# Mutational analysis of a minibinder against UPF0145 protein BMA10247_0715

A surface that mixes exposed hydrocarbon with charged and polar groups poses a double problem: a binder must cover the greasy side chains without stranding their polar neighbours away from water. The UPF0145 protein BMA10247_0715 of Burkholderia mallei presents such a site, formed mainly by helices, with adjoining strands and loops.

Target sequence: MADPQLITTAFDIPGYRIERSLGVARGIVVRSRSIVGTFGASIQTLFGGNISLYTSLCERARQDAYERMIDEARRMGGNAIVGMRYDATEIASGVTEVLCYGTAVQAVRAG

Starting design, a helical minibinder of 93 residues: SKEFRISLLEKILKFILKMKKDNAYEVEPLFDFLDENKDVADVLLKLIGLSKDEFIKEMRKEAKKPYFKQVFKMEMEVIAENIPKSIKQIKNQ

Predicted complex (target, then binder):
Amino acid sequence: MADPQLITTAFDIPGYRIERSLGVARGIVVRSRSIVGTFGASIQTLFGGNISLYTSLCERARQDAYERMIDEARRMGGNAIVGMRYDATEIASGVTEVLCYGTAVQAVRAG
Amino acid sequence: SKEFRISLLEKILKFILKMKKDNAYEVEPLFDFLDENKDVADVLLKLIGLSKDEFIKEMRKEAKKPYFKQVFKMEMEVIAENIPKSIKQIKNQ
């Protein structure tokens, strides 16, 4: 499991020096509106009114993209990620790309 | 009724857990489940607004798309995670 303190939206990490920039690590998860979603919504109708499947699906997609980005950075030899961002883009009618990306780096404690 | 809703949710959960165990996120096991559990099928198909044949046709069409397994798996897993919470809430009403 990656140390959350070494993954940041900032371009530096307090107490660390970036020794190498390894390139962009990214994780991508696709979501689609379809009969699958309609089927899931029919099941949600059986739930109580205070459970939101839509929120859970959004959270899961972001978490999956985040974990895929971390796995790619690790394969690149990185121990940290700076400049991390999320993005979501409709890439075709009803199809959304959820992207998590950042710069994979080798960082060492300064001092 | 509460008991009926819980009964349907328990059948759905059991089915999803079987797909997870088998790593078989495919449409044909779903169609078998609906055949074997007509009470579930009747409720869900009515809410969807399709006949069983129309539902099968649309699901098979969707299964040919390149992102189907990822989308179906995520939907089923999230549903399975929420069913126990829903049953607890229904029982507490």

All structures and binding outcomes described here come from computational prediction, not from measurement. Each candidate is made from, and compared with, the best design so far, called the template. Target residues are labelled as such, and all others belong to the binder.

## I12W/F55Y

I12 in helix 1 rests against target I43, and F55 in helix 4 against target I35 and F39. Against the template, I12W/F55Y is predicted to make a poorer binder. W12 reaches target F39, Y55 shifts to target T38, and L30 and L44 both lose target F39. The added bulk may crowd this hydrophobic cluster, though neither mutation can be blamed alone.

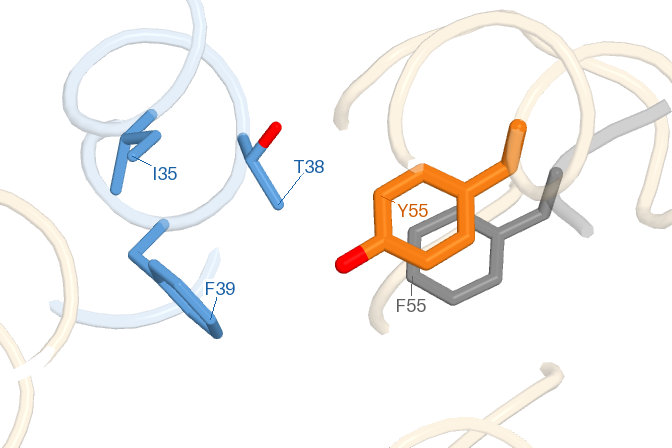
F55Y beside target I35, T38 and F39, with the old side chain gray, the new one orange and target residues blue. The close-ups each come from a single predicted structure, whose polar contacts are dashed; only those that persist from model to model count as bonds in the text.

## L47I/S86A

L47 in helix 3 touches target S42 and T45, while S86 in helix 5 touches target F47 and hydrogen-bonds to the backbone of target G48. With L47I/S86A, the modelled interaction is slightly reinforced, and this candidate becomes the template. The packing partners persist and the hydrogen bond disappears, suggesting that this bond is dispensable.

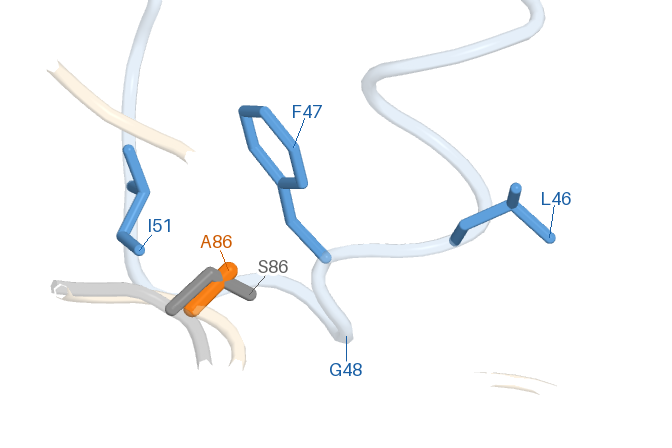
S86A with target L46, F47, G48 and I51.

## A86S

A86, which lies against target F47, reverts to serine. This variant is expected to bind slightly less tightly than the template, so alanine stays. Serine keeps that contact without recovering its hydrogen bond. The reversion isolates a small benefit of alanine, perhaps because it favors a helix and suits an aromatic neighbour.

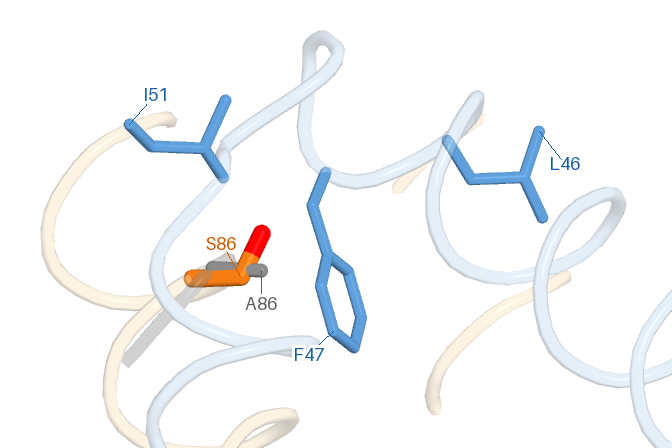
A86S with target L46, F47 and I51.

## I83L

I83 in helix 5 also contacts target F47. For I83L, the prediction is a worse binder. Leucine still meets that ring, but N82 loses target I51 and L53, and Q89 loses target I51. The altered branching may change how this end of the helix sits.

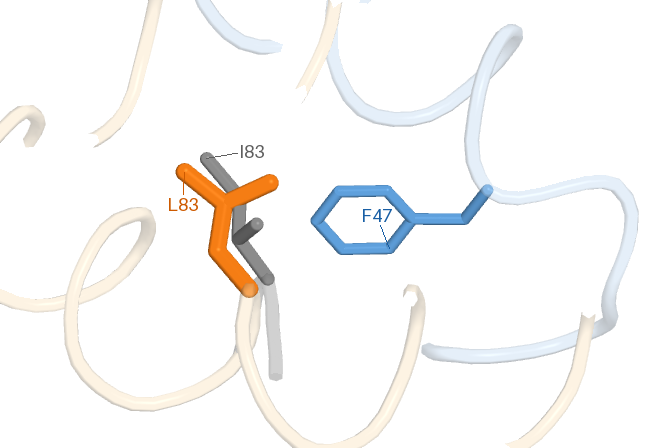
I83L with target F47.

## M59F

M59 in helix 4 covers target I35 and V36. In comparison to the template, the binder carrying M59F shows essentially no change in predicted affinity, and methionine is retained. The ring additionally reaches target F39, but shifts along helix 5, including the separation of M74 from target L57, may offset this.

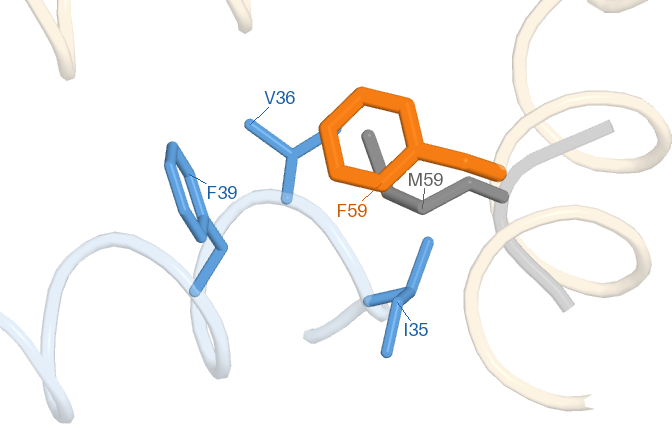
M59F with target I35, V36 and F39.

## L17E

L17 in helix 1 makes no persistent contact with the target. L17E is predicted to leave binding much as it is, and is not adopted. Glutamate likewise stays off the interface, which probably explains why so sharp a chemical change is tolerated.

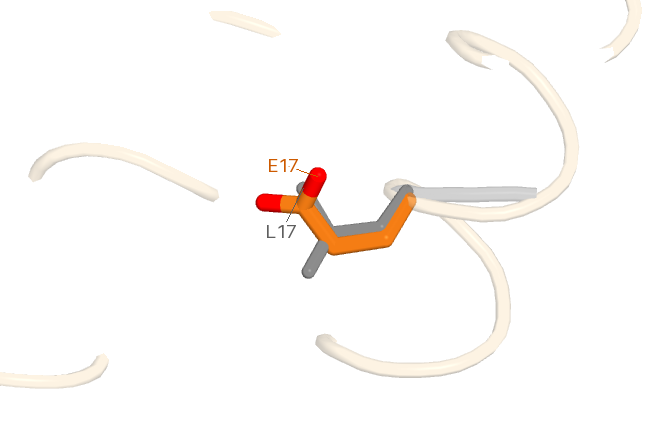
L17E, with no target residue near enough to draw.

## I48T/V78Y

I48 in helix 3 contacts target T38, F39 and S42, and V78 in helix 5 sits among target S56, L57 and R60. Owing to I48T/V78Y, the computed interaction is undermined. T48 keeps only target T38, while Y78 meets different partners, target V29, Q44 and D64. Both lost hydrophobic surface at 48 and excess bulk at 78 could contribute.

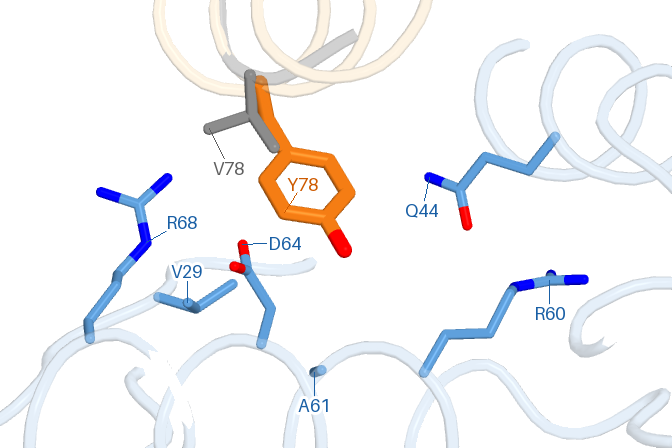
V78Y, with the old binder overlaid on the new pose, near target V29, Q44, R60 and D64.

## K69P

K69, near the start of helix 5, has no lasting target contact. The K69P variant is predicted to bind more tightly than the template and replaces it. Proline makes no steady contact either, although M74 gains target V29. The contacts scarcely explain the result; proline's restricted backbone may help to set the beginning of the helix.

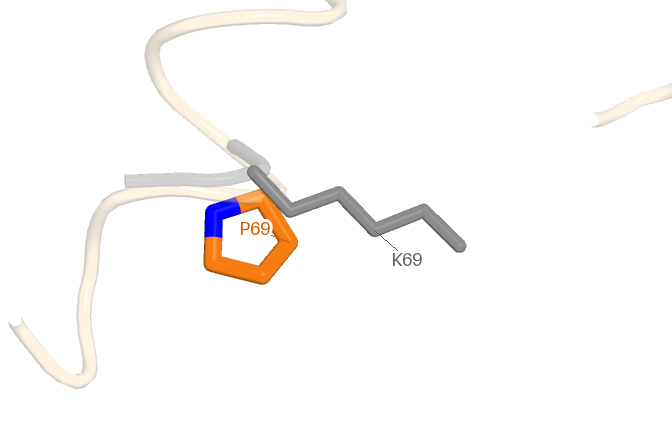
K69P, with no target residue within drawing range.

## L9M

L9 in helix 1 leans on target L46 and F47. The modelled result of L9M: no appreciable change in binding. Methionine reaches the same pair, so either aliphatic side chain appears adequate, and the template keeps leucine.

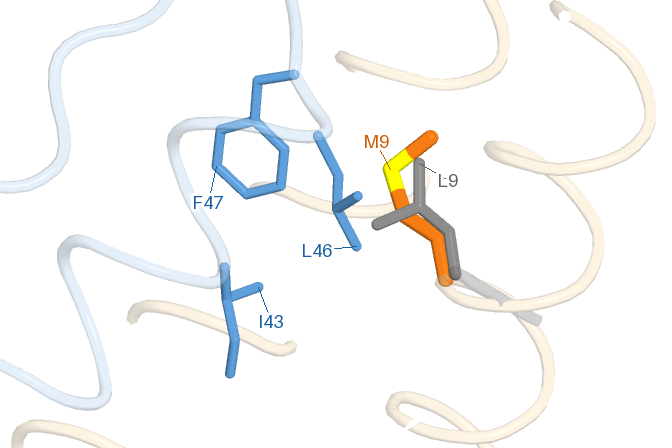
L9M with target I43, L46 and F47.

## Q70E/M74L

In helix 5, Q70 touches target V29 and V30 and hydrogen-bonds to the latter's backbone, while M74 spans target V29, R31, L57, R60 and A61. Relative to the template, Q70E/M74L shows a loss of predicted affinity. E70 preserves its contacts and adds a salt bridge to target R68, but L74 reaches only target L57 and R60. Leucine's shorter reach is a plausible cause, although it is not tested alone.

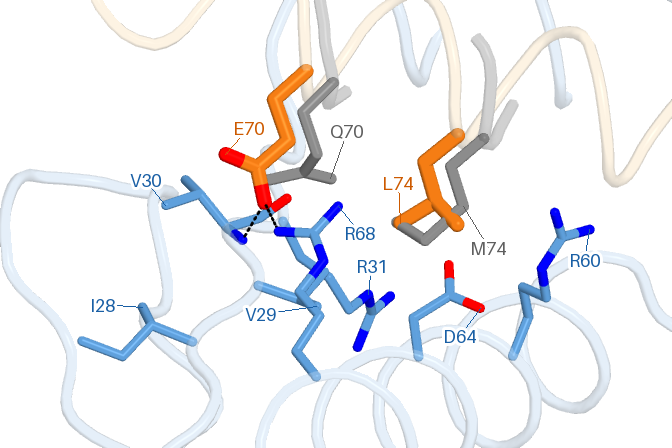
Q70E and M74L near target V29, V30, R31, R60 and R68.

## E58F/F68A

E58 in helix 4 adjoins target I35, and F68 in helix 5 covers target V36. E58F/F68A is expected to yield a poorer binder than the template. F58 keeps target I35, but A68 only grazes target V36, and F55 loses target I35 and F39. Removing the ring at 68 may loosen the cluster, though the two effects cannot be separated.

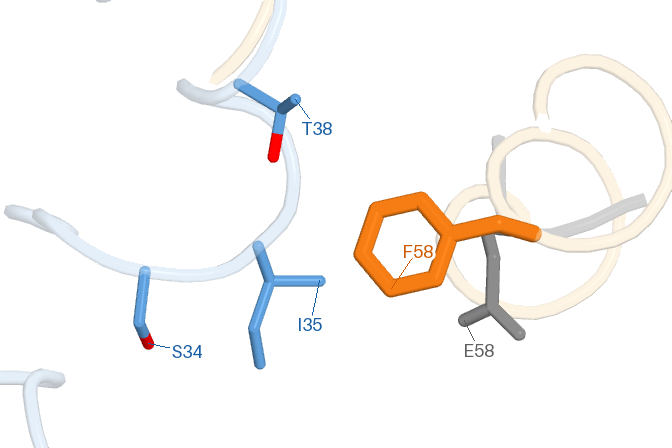
E58F with target S34, I35 and T38.

## Q70F

Q70 lies along target V29 and V30, hydrogen-bonded to the strand backbone. With Q70F, the predicted interaction is severely undermined. Phenylalanine leaves the strand and lies against target R68. Its side chain cannot hydrogen-bond, which suggests that a polar link to the strand matters here.

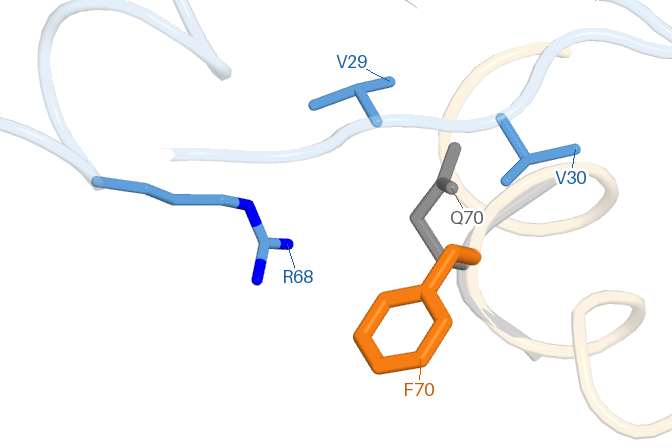
Q70F with target V29, V30 and R68.

## Q89I

Q89, late in helix 5, touches target I51. The Q89I variant is computed to bind about as tightly as the template and is not carried forward. Isoleucine contacts both target N50 and I51, but extra packing at this edge seems to count for little.

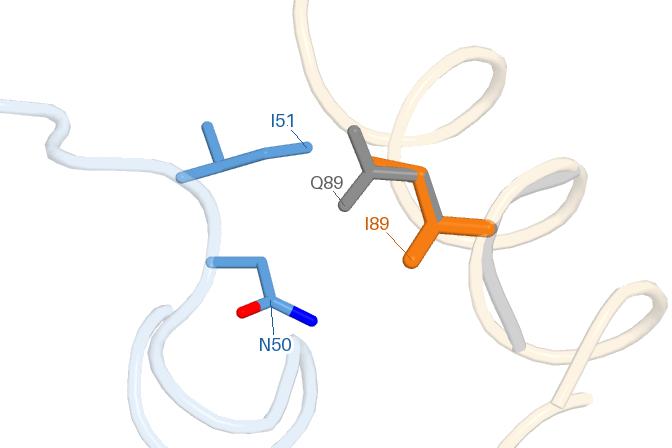
Q89I with target N50 and I51.

## M74W

M74 reaches from target V29 and R31 across to target L57, R60 and A61. For M74W, the prediction is a far worse binder. Tryptophan adds target D64 and a hydrogen bond to the backbone of target L57, yet Q70 loses both its packing and its hydrogen bond at the strand. The rigid indole probably pries this region apart.

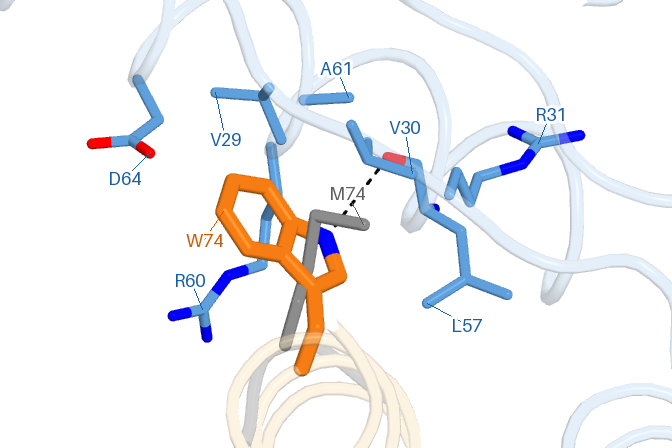
M74W amid target V29, V30, R31, L57, R60, A61 and D64.

## M74Y

The same methionine, lodged between the target's strand and helix, now becomes tyrosine. Compared with the template, the binder carrying M74Y shows a large loss of computed affinity. Y74 touches only target V30, and Y67 moves from target V30 and V95 to target I91 and A92. The binder appears to shift because the ring fits poorly where flexible methionine sits.

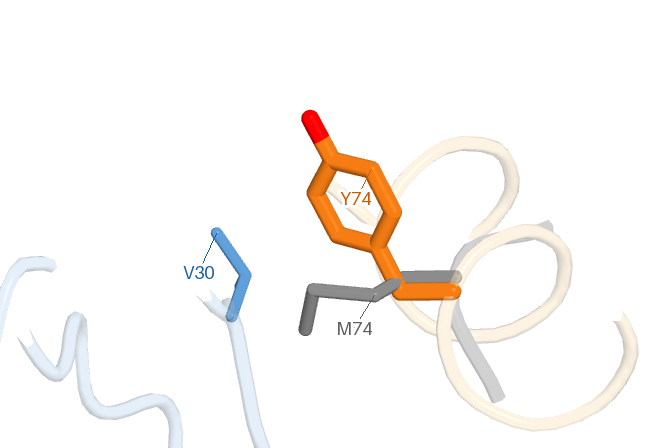
M74Y by target V30, with the old binder overlaid on the new pose.

## N82L

N82 in helix 5 lies among target F47, I51 and L53 and hydrogen-bonds to target S56. N82L is predicted to make a better binder, and it joins the template. Leucine packs against all of these residues without the hydrogen bond, and V78 gains target L53. Hydrocarbon probably suits this largely nonpolar patch better than an amide, which is costly to remove from water.

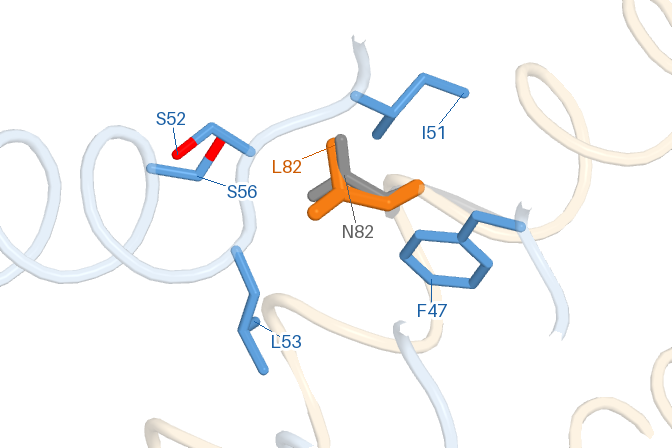
N82L with target F47, I51, S52, L53 and S56.

## L44I/Q70E

L44 in helix 3 contacts target F39, S42 and I43, while Q70 engages target V29 and V30. Under L44I/Q70E, the modelled interaction is essentially undisturbed, and the template stands. I44 keeps the same partners; E70 loses packing but retains the backbone hydrogen bond and pairs with target R68. Glutamate thus seems tolerable, which casts further suspicion on M74L in the earlier pair.

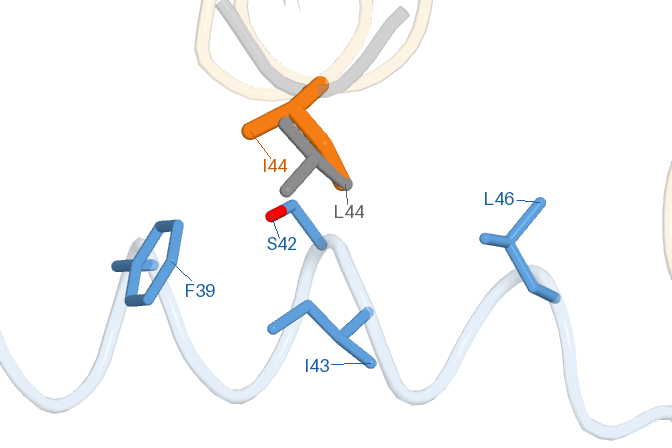
L44I with target F39, S42, I43 and L46.

## E58W

E58 borders target I35. The E58W variant is expected to bind about as tightly as the template, which keeps glutamate. Tryptophan turns to target T38, while target I35 loses F55 and gains F68 and V71. Packing appears to be redistributed without net benefit.

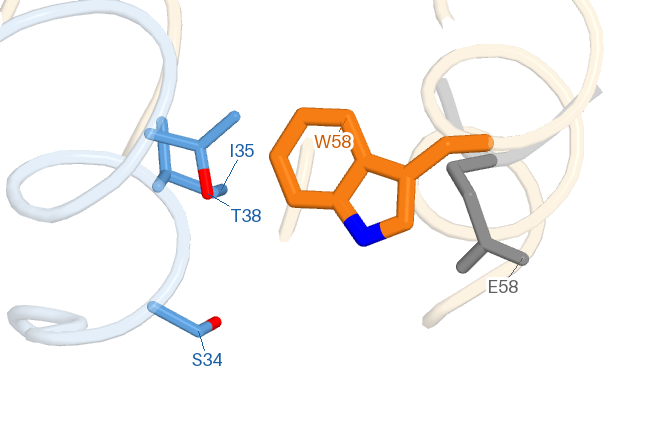
E58W with target S34, I35 and T38.

## E75K/E77D

In helix 5, E75 rests on target V36 and L57, and E77 forms a salt bridge with target R60. The predicted result of E75K/E77D: a far worse binder. K75 adds target G37 and D77 keeps the bridge, but K73 approaches the like-charged target R60, and Q70 and V71 lose packing against target V30. Charge reversal and the shorter acid may each displace the helix; their contributions are unresolved.

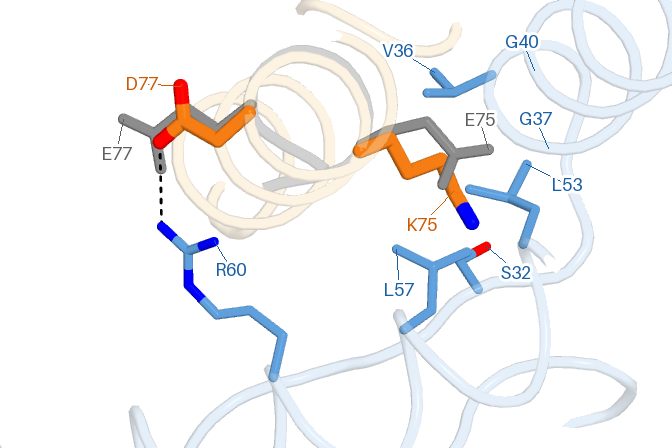
E75K and E77D near target V36, G37, L57 and R60.

## L47I/K69P/N82L/S86A and the preferences of the site

The best design carries L47I/K69P/N82L/S86A. It is predicted to bind far better than the starting design, with moderate confidence in the modelled interface.

Final sequence: SKEFRISLLEKILKFILKMKKDNAYEVEPLFDFLDENKDVADVLLKIIGLSKDEFIKEMRKEAKKPYFPQVFKMEMEVIAELIPKAIKQIKNQ

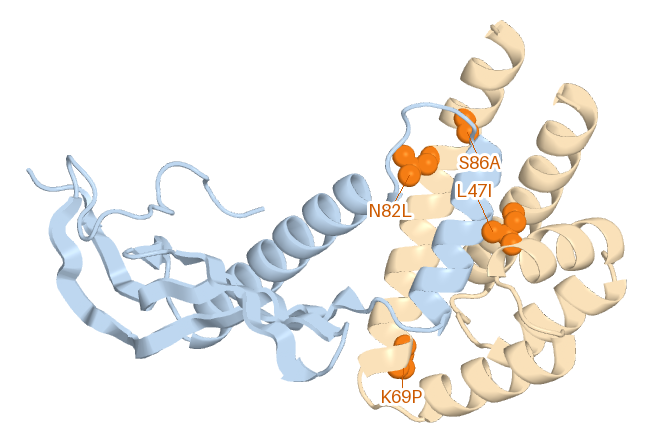
The final complex, with the target pale blue, the binder pale orange and side chains that differ from the start as orange spheres.

The predictions favor an interface carried largely by helix 5. Position 70 does best with a polar side chain able to hydrogen-bond to the backbone of target V30, and position 74 with slender, flexible methionine. Around target F47, the preferred residues are leucine at 82, isoleucine at 83 and, slightly, alanine at 86. E77 and E81 complement target R60, while proline at 69 helps without steady contact of its own. Hydrophobic residues at 12, 44, 48, 55, 59 and 68 cover the target helix bearing I35, V36, F39 and I43, where the larger side chains tried bring no predicted gain.

The clearest things to avoid are phenylalanine at 70 and large aromatics at 74. Paired mutations also argue, less specifically, against bulk at 78, smaller residues at 48 and 68, and disturbing the glutamates at 75 and 77. Overall, the models favor closely fitting hydrocarbon on the nonpolar patches, with the polar link to the target's strand left intact.